The target is the sulfurtransferase complex subunit TusB from Candidatus Bathyarchaeota archaeon.

Target sequence: MKYLLIVSRILNGDFSKLILKLINECELKIYLVGDGVYNIKMVRIPFFTACRNDLEMRGVKADGLSSEEFYDRLVWDLMEWCDKVVFI

Starting minibinder sequence: SQRRKMKEILREVLIYPNEEGATEAQVVAKAKELAKELDLSDESLEEVLGYVGAMFDEEAQNAVLNN

In silico complex, binder last:
Amino acid sequence: MKYLLIVSRILNGDFSKLILKLINECELKIYLVGDGVYNIKMVRIPFFTACRNDLEMRGVKADGLSSEEFYDRLVWDLMEWCDKVVFI
Amino acid sequence: SQRRKMKEILREVLIYPNEEGATEAQVVAKAKELAKELDLSDESLEEVLGYVGAMFDEEAQNAVLNN
């Protein structure tokens, strides 16, 4: 199953448990948008796609895509790739 | 095509709440406005609005985290 996880808020320690469960059961893609990028500082995320603008606005150091590339890929994965999407 | 139109709308409505703090009603209104401008079918608009609803459904989101 192709699982798309779109994270827009700061999550507690249960995020690590969710990632570990989904990695073992699914093909997982993780997108961090807005305040969701703060999770990078608090939780070990094995892989993710993040918006560069959101990272820069919040002072979070990580690799990110331009807003254009970020949303192009996110929308394609949402509509064409995933079997299930969760916004959190 | 309808899918291309949907992608154009989703790009706008996914950015909107993040950058402007828009409410669900405002995002729904924006999606409907864009759908009219692009001549999106009612069926495709229903799918777009489904994604918008999921973005704002904190109860469902919290249930995922508590599982």

All structures and binding effects described here are computed predictions, not experimental measurements.

## Mutant 1: position 8

Glu8→Lys reverses a charge in binder helix 1, where the glutamate has no lasting contact with the target. The substitution is predicted to be binding-neutral. The lysine finds no steady partner either, which probably explains why the charge matters little. The starting design remains the baseline.

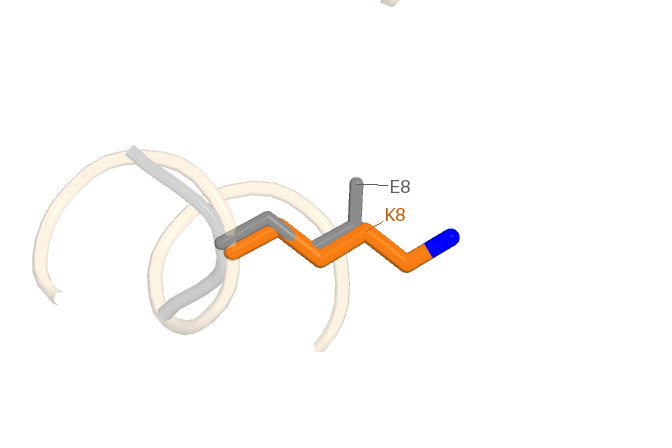
Glu8→Lys, with the old side chain gray and the new one orange; target residues, blue in other close-ups, are too distant to appear. Dashes in these pictures mark polar contacts in a single prediction; the text goes by what most predictions agree on, which may be fewer bonds.

## Mutant 2: positions 15 and 64

Ile15→Val and Val64→Ala shorten two hydrophobic side chains. Ile15, in helix 1, rests against target Tyr71, and Val64, in helix 4, against target Leu18 and Val86. In the prediction, this mutant seems to bind about as strongly as the baseline, which is kept.

Val15 still reaches Tyr71, while Ala64 retains only Val86. Binder Asn62 loses its hydrogen bond to target Arg9, and binder Tyr51 picks up target Met79. Neither lost contact appears essential.

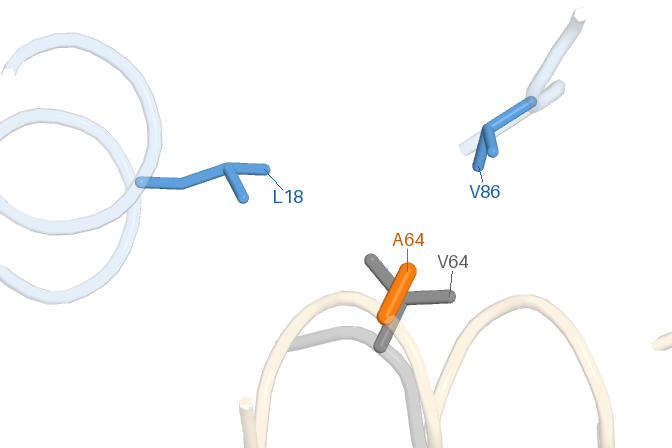
Val64→Ala beside target Leu18 and Val86.

## Mutant 3: positions 11 and 51

Arg11→Tyr replaces a helix 1 residue that touches target Val75 and forms a salt bridge with Asp72. Tyr51→His replaces a helix 3 residue lying against target Leu78. With both, the binder is predicted to grip the target worse, and the pair is dropped.

Tyr11 contacts target Tyr71 instead, and His51 stays on Leu78. Although new contacts form elsewhere, binder Arg3 loses its hydrogen bond to the backbone of target Met79, and binder Lys7 its salt bridge with target Glu80. Weaker polar anchoring of helix 1 may contribute, but neither substitution can be blamed alone.

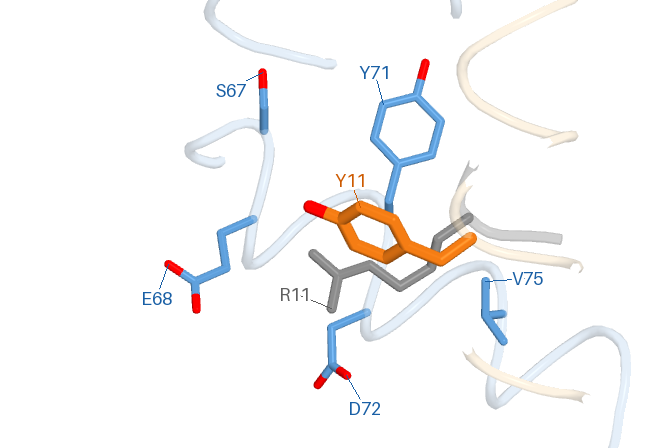
Arg11→Tyr with target Glu68, Tyr71, Asp72 and Val75.

## Mutant 4: position 62

Asn62→Asp puts a negative charge on the helix 4 residue that hydrogen-bonds to target Arg9. The modelled result is a binder likely on par with the baseline. Asp62 forms a salt bridge with the same arginine, whose attraction may be offset by the cost of pulling water from the charges. Asn62 is retained.

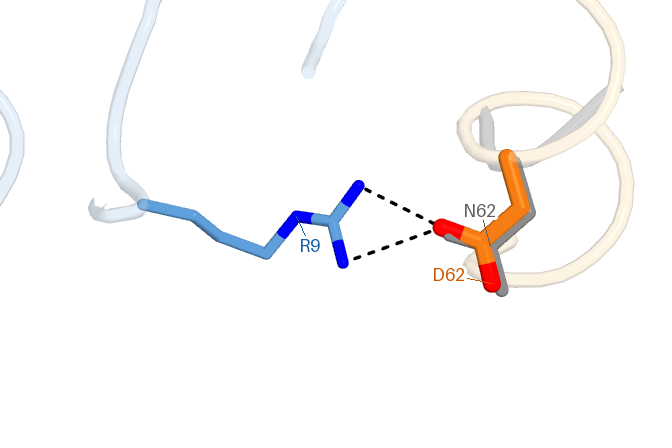
Asn62→Asp next to target Arg9.

## Mutant 5: positions 10 and 61

This mutant combines Leu10→Asn in helix 1 with Gln61→Lys in helix 4. Leu10 covers target Val75 and Met79, while Gln61 contacts target Phe87 and Ile88 and hydrogen-bonds to the Phe87 backbone. With these substitutions in place, predicted engagement of the target is far worse than for the baseline, and both are discarded.

The binder cannot be placed reliably, so its new contacts are unknown. A plausible cause is that an amide and a charged amine now face largely hydrophobic surfaces, though their effects cannot be separated.

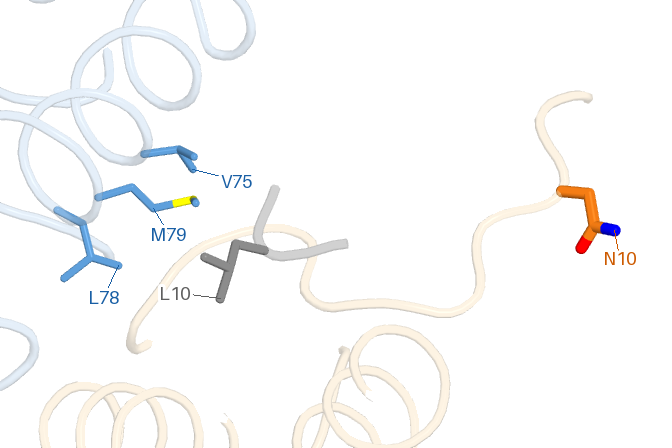
Leu10→Asn, overlaid on the earlier design's pose, with target Val75, Leu78 and Met79.

## Mutant 6: position 15

Ile15→Leu moves the branch point of a side chain that leans on target Tyr71. The substitution is computed to be binding-neutral and is not adopted. Leu15 meets the same ring, and binder Asn67 gains a backbone hydrogen bond to target Lys21. As with valine earlier, the exact aliphatic shape seems unimportant here.

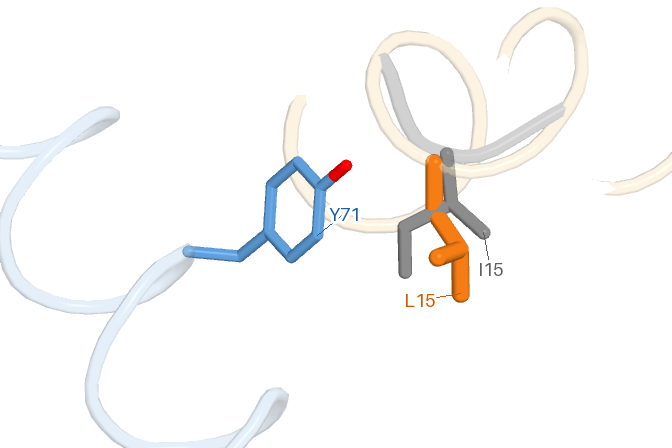
Ile15→Leu against target Tyr71.

## Mutant 7: positions 10 and 11

Leu10→Ile and Arg11→Leu alter neighbours in helix 1. Both original residues touch target Val75; Leu10 also meets target Met79, and Arg11 pairs with target Asp72. The modelled mutant appears to bind about as strongly as the baseline, which stands.

Ile10 contacts target Leu78 and Met79, and binder Leu11 contacts target Tyr71 and Val75. Binder Lys7 switches its salt bridge from target Glu80 to Asp72. That switch and the continued hydrophobic cover may compensate for the missing arginine.

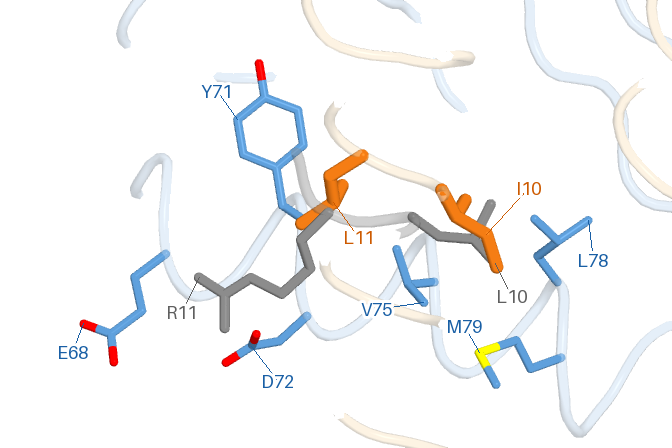
Leu10→Ile and Arg11→Leu with target Tyr71, Asp72, Val75, Leu78 and Met79.

## Mutant 8: positions 18 and 64

Asn18→Gln lengthens a helix 1 residue touching target Val33, and Val64→Phe enlarges the residue on target Leu18 and Val86. With this pair, the binder is predicted to grip the target better, and it becomes the baseline.

Gln18 stays on Val33. Phe64 keeps both of the valine's partners and adds target Ile88, which binder Leu65 now also touches, while binder Tyr51 reaches target Val85. Fuller coverage of the hydrophobic patch by the ring is a likely reason, although the glutamine may contribute.

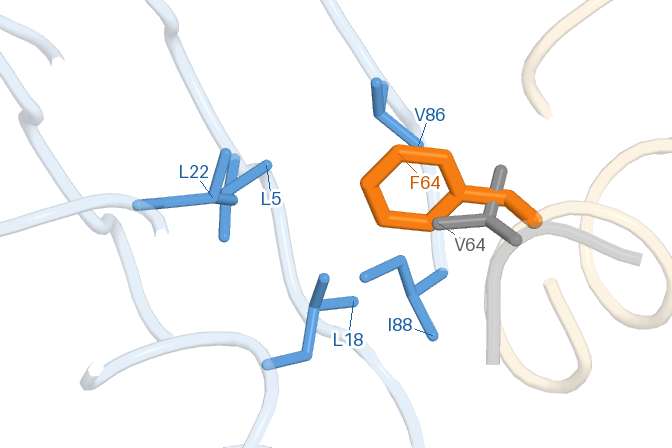
Val64→Phe among target Leu5, Leu18, Leu22, Val86 and Ile88.

## Mutant 9: position 61

Gln61→Ala removes most of a side chain that, in the new baseline, lies against target Phe87 and Ile88. The prediction is for a likely better binder, and the alanine is carried forward.

Ala61 only grazes target Arg9 and the strand from Val86 to Ile88. Binder Phe64 gains target Leu22, and binder Tyr51 trades target Val85 for Met79, while binder Leu14 loses target Leu74. A small, uncharged residue may let helix 4 settle more comfortably against the strand.

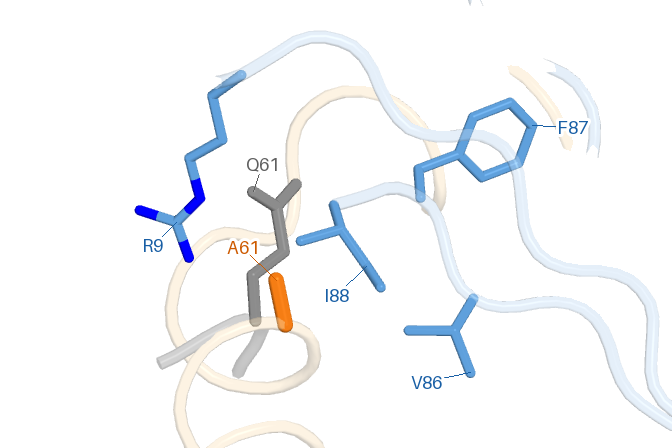
Gln61→Ala near target Arg9, Val86, Phe87 and Ile88.

## Mutant 10: position 65

Leu65→Tyr changes a helix 4 residue nestled against target Leu11, Phe15 and Ile88. With the tyrosine in place, the target is expected to be engaged worse than by the baseline, so leucine stays.

Tyr65 keeps the same partners, but binder Asn62 loses its hydrogen bond to target Arg9. Mutant 2 tolerates that loss, so the contacts do not fully explain the result. The larger, more polar ring may fit this patch poorly.

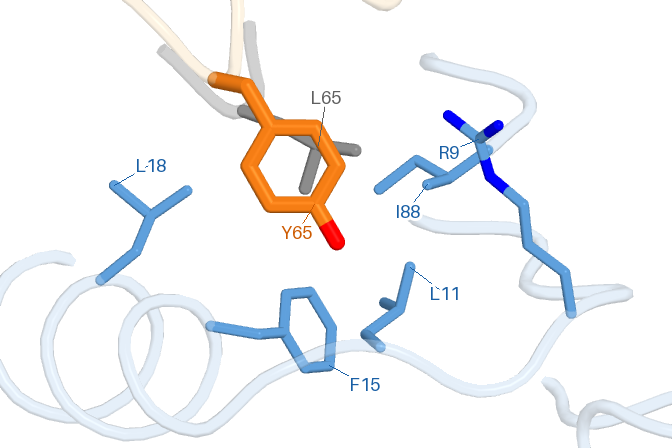
Leu65→Tyr with target Arg9, Leu11, Phe15 and Ile88.

## Mutant 11: positions 15 and 64

Ile15→Leu returns, now with Phe64→Leu. Ile15 touches target Tyr71, and Phe64 by this stage contacts target Tyr3, Leu5, Leu18, Leu22, Val86 and Ile88. The pair is predicted to be binding-neutral, leaving the baseline unchanged.

Leu15 holds on to Tyr71, and Leu64 retains target Tyr3, Leu18 and Val86. Binder Ala61 closes on target Ile88, and binder Asn67 again bonds to target Lys21. Leucine apparently covers enough of the patch, so an aromatic ring may be unnecessary at position 64.

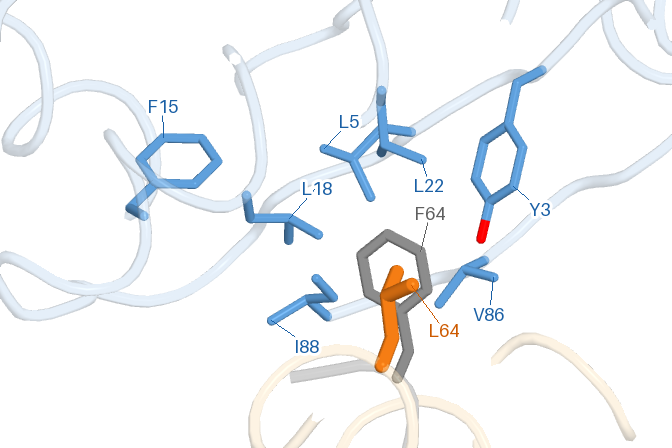
Phe64→Leu among target Tyr3, Leu5, Leu18, Leu22, Val86 and Ile88.

## Mutant 12: position 61

Ala61→Asp introduces a carboxylate where alanine lightly brushes target Arg9, Val86, Phe87 and Ile88. According to the prediction, this mutant binds far less strongly than the baseline, and it is rejected.

Asp61 makes only glancing contact with the strand and forms no salt bridge with Arg9. Binder Asn62 loses its bond to that arginine, and binder Leu65 comes away from target Leu11 and Ile88. An unpaired charge beside the hydrophobic strand probably unsettles helix 4.

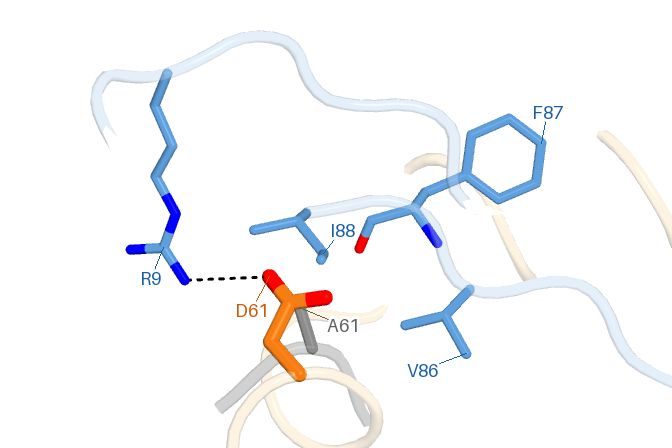
Ala61→Asp near target Arg9, Val86, Phe87 and Ile88.

## Mutant 13: position 17

Pro17→Lys replaces a helix 1 proline that has no persistent contact with the target. With this substitution, the binder is computed to grip the target better, and Lys17 joins the baseline.

The lysine also lacks a steady partner, so contacts do not explain the gain. Proline cannot donate a helical backbone hydrogen bond, and removing it may stabilize the segment that presents binder Leu14, Ile15 and Gln18.

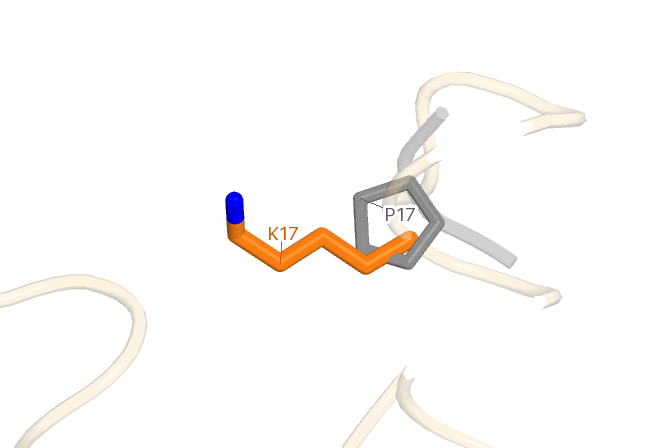
Pro17→Lys, with no target residue near enough to be shown.

## Mutant 14: positions 7 and 62

Lys7→Arg is paired with Asn62→Glu. Lys7, in helix 1, lies along target Val75 and Met79 and forms a salt bridge with Glu80; Asn62 hydrogen-bonds to target Arg9. The computed result is likely on par with the baseline, and neither substitution is kept.

Arg7 preserves the salt bridge and adds target Trp76, while Glu62 forms a salt bridge with Arg9. As with aspartate, a charge pair at position 62 seems to offer little over the neutral hydrogen bond.

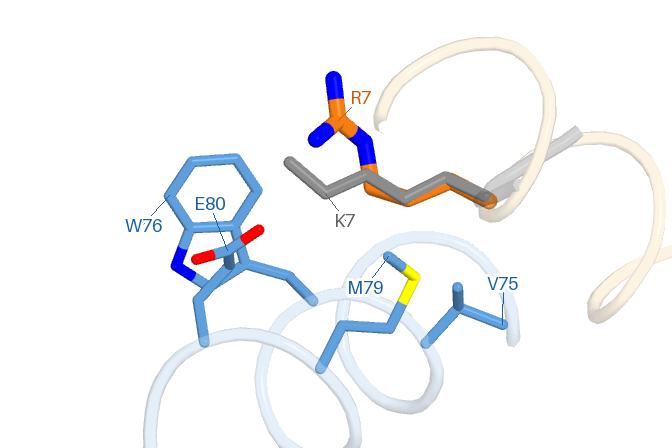
Lys7→Arg with target Val75, Trp76, Met79 and Glu80.

## Mutant 15: positions 15 and 65

Ile15→Val and Leu65→Tyr are tested together. Ile15 contacts target Tyr71, and Leu65 currently contacts target Leu11 and Ile88. With both in place, modelled engagement of the target is worse than for the baseline, which is retained.

Val15 keeps Tyr71. Tyr65 leaves the leucine's partners for target Phe15 and Asn12, hydrogen-bonding to the latter, and binder Asn62 again loses target Arg9. The tyrosine is the likelier cause, since it is also unfavorable alone in mutant 10.

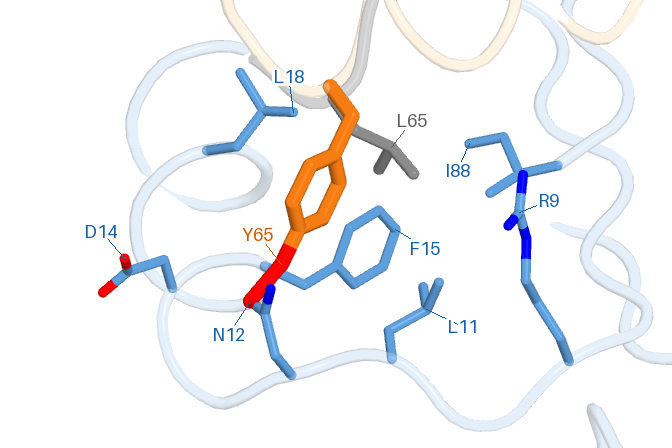
Leu65→Tyr with target Arg9, Leu11, Asn12, Phe15 and Ile88.

## Mutant 16: position 54

Ala54→Met extends a helix 3 residue that sits against target Phe87. The substitution is modelled as binding-neutral, and alanine stays. Met54 touches the same ring without finding another partner, while binder Phe64 loses target Tyr3. The longer side chain apparently has little extra surface to cover.

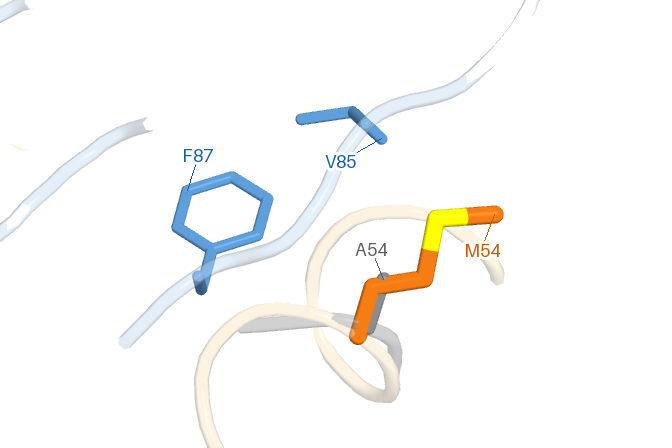
Ala54→Met beside target Val85 and Phe87.

## Mutant 17: positions 7 and 18

Lys7→Gly removes the side chain that contacts target Val75 and Met79 and pairs with Glu80. Gln18→Leu makes the residue on target Val33 nonpolar. The mutant seems, in the prediction, to bind more strongly than the baseline, and both substitutions are carried forward.

Gly7 scarcely reaches the target, but binder Leu18 contacts target Ile6 as well as Val33. Binder Leu14 regains target Leu74, and binder Arg11 hydrogen-bonds to the backbone of target Glu68. Against this, several contacts disappear, including the bond from binder Asn62 to target Arg9, and binder Glu19 approaches the like-charged target Asp54. Better hydrophobic burial around position 18 plausibly outweighs these costs, though neither substitution is tested alone.

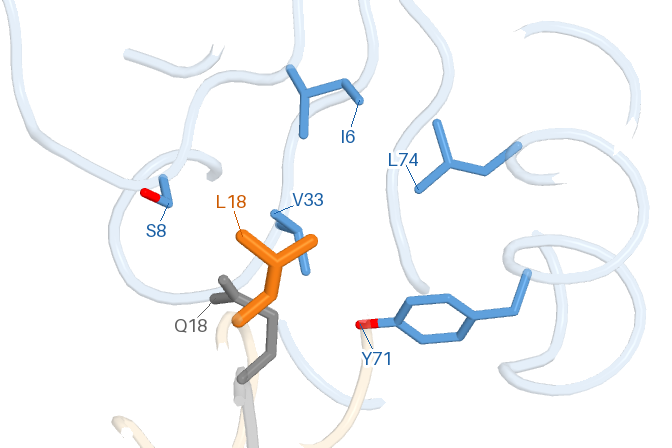
Gln18→Leu with target Ile6, Val33, Tyr71 and Leu74.

## Mutant 18: positions 14 and 19

Leu14→Gln and Glu19→Arg both fall in helix 1. Leu14 sits among target Tyr71, Leu74 and Phe87; Glu19 touches and hydrogen-bonds to Tyr71, close to target Asp54. With this pair, the binder is predicted to grip the target far worse, and the baseline stands.

Gln14 only skims the hydrophobic site, Arg19 makes marginal contact with target Asn53 and Ser67, and binder Leu18 loses target Ile6. Any relief of charge repulsion is probably outweighed by the lost leucine packing, the lost bond to Tyr71, or both.

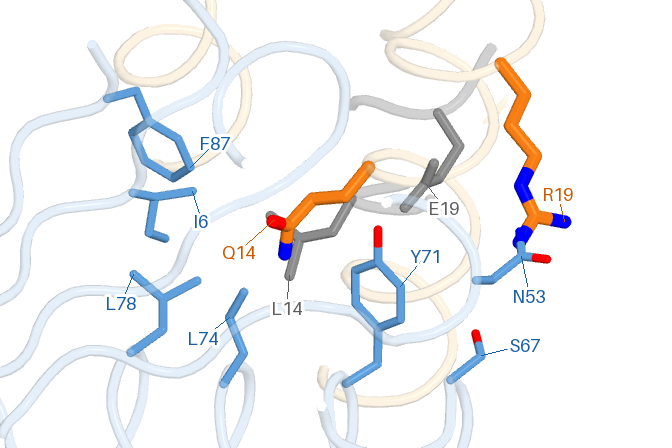
Leu14→Gln and Glu19→Arg with target Ile6, Asn53, Ser67, Tyr71, Leu74 and Phe87.

## Final design

The best design is mutant 17, which differs from the start by Lys7→Gly, Pro17→Lys, Asn18→Leu (by way of glutamine), Gln61→Ala and Val64→Phe. It is predicted to bind far better than the starting design, and its interface is modelled with confidence.

Final sequence: SQRRKMGEILREVLIYKLEEGATEAQVVAKAKELAKELDLSDESLEEVLGYVGAMFDEEAANAFLNN

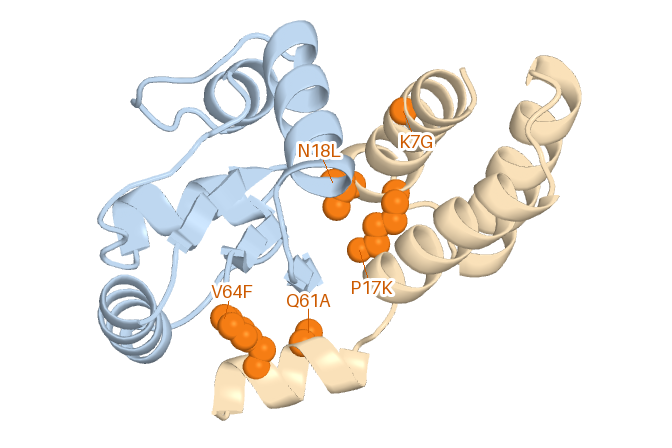
The final complex, with the target pale blue, the binder pale orange and side chains that differ from the start as orange spheres.

## What the predictions favor

The predictions favor a mainly hydrophobic interface. In binder helix 1, Met6 and Leu10 cover target Met79, Leu14 meets target Tyr71, Leu74 and Phe87, and Leu18 reaches target Ile6 and Val33. In helix 3, Tyr51 rests on target Leu78, with Ala54 and Met55 on target Phe87. Helix 4 fares best with a small, uncharged residue at 61, a large hydrophobic one such as phenylalanine or leucine at 64, and leucine at 65. Position 15 accepts isoleucine, leucine or valine.

Binder Arg3 and Arg11 supply salt bridges to target Glu80 and Asp72, but adding one at position 62 brings no predicted benefit, and the best design does without the one at position 7. The predictions argue against aspartate at 61, tyrosine at 65 and proline at 17. From paired substitutions only, they also caution against polar residues at 10 or 14, lysine at 61, arginine at 19, and tyrosine at 11 combined with histidine at 51.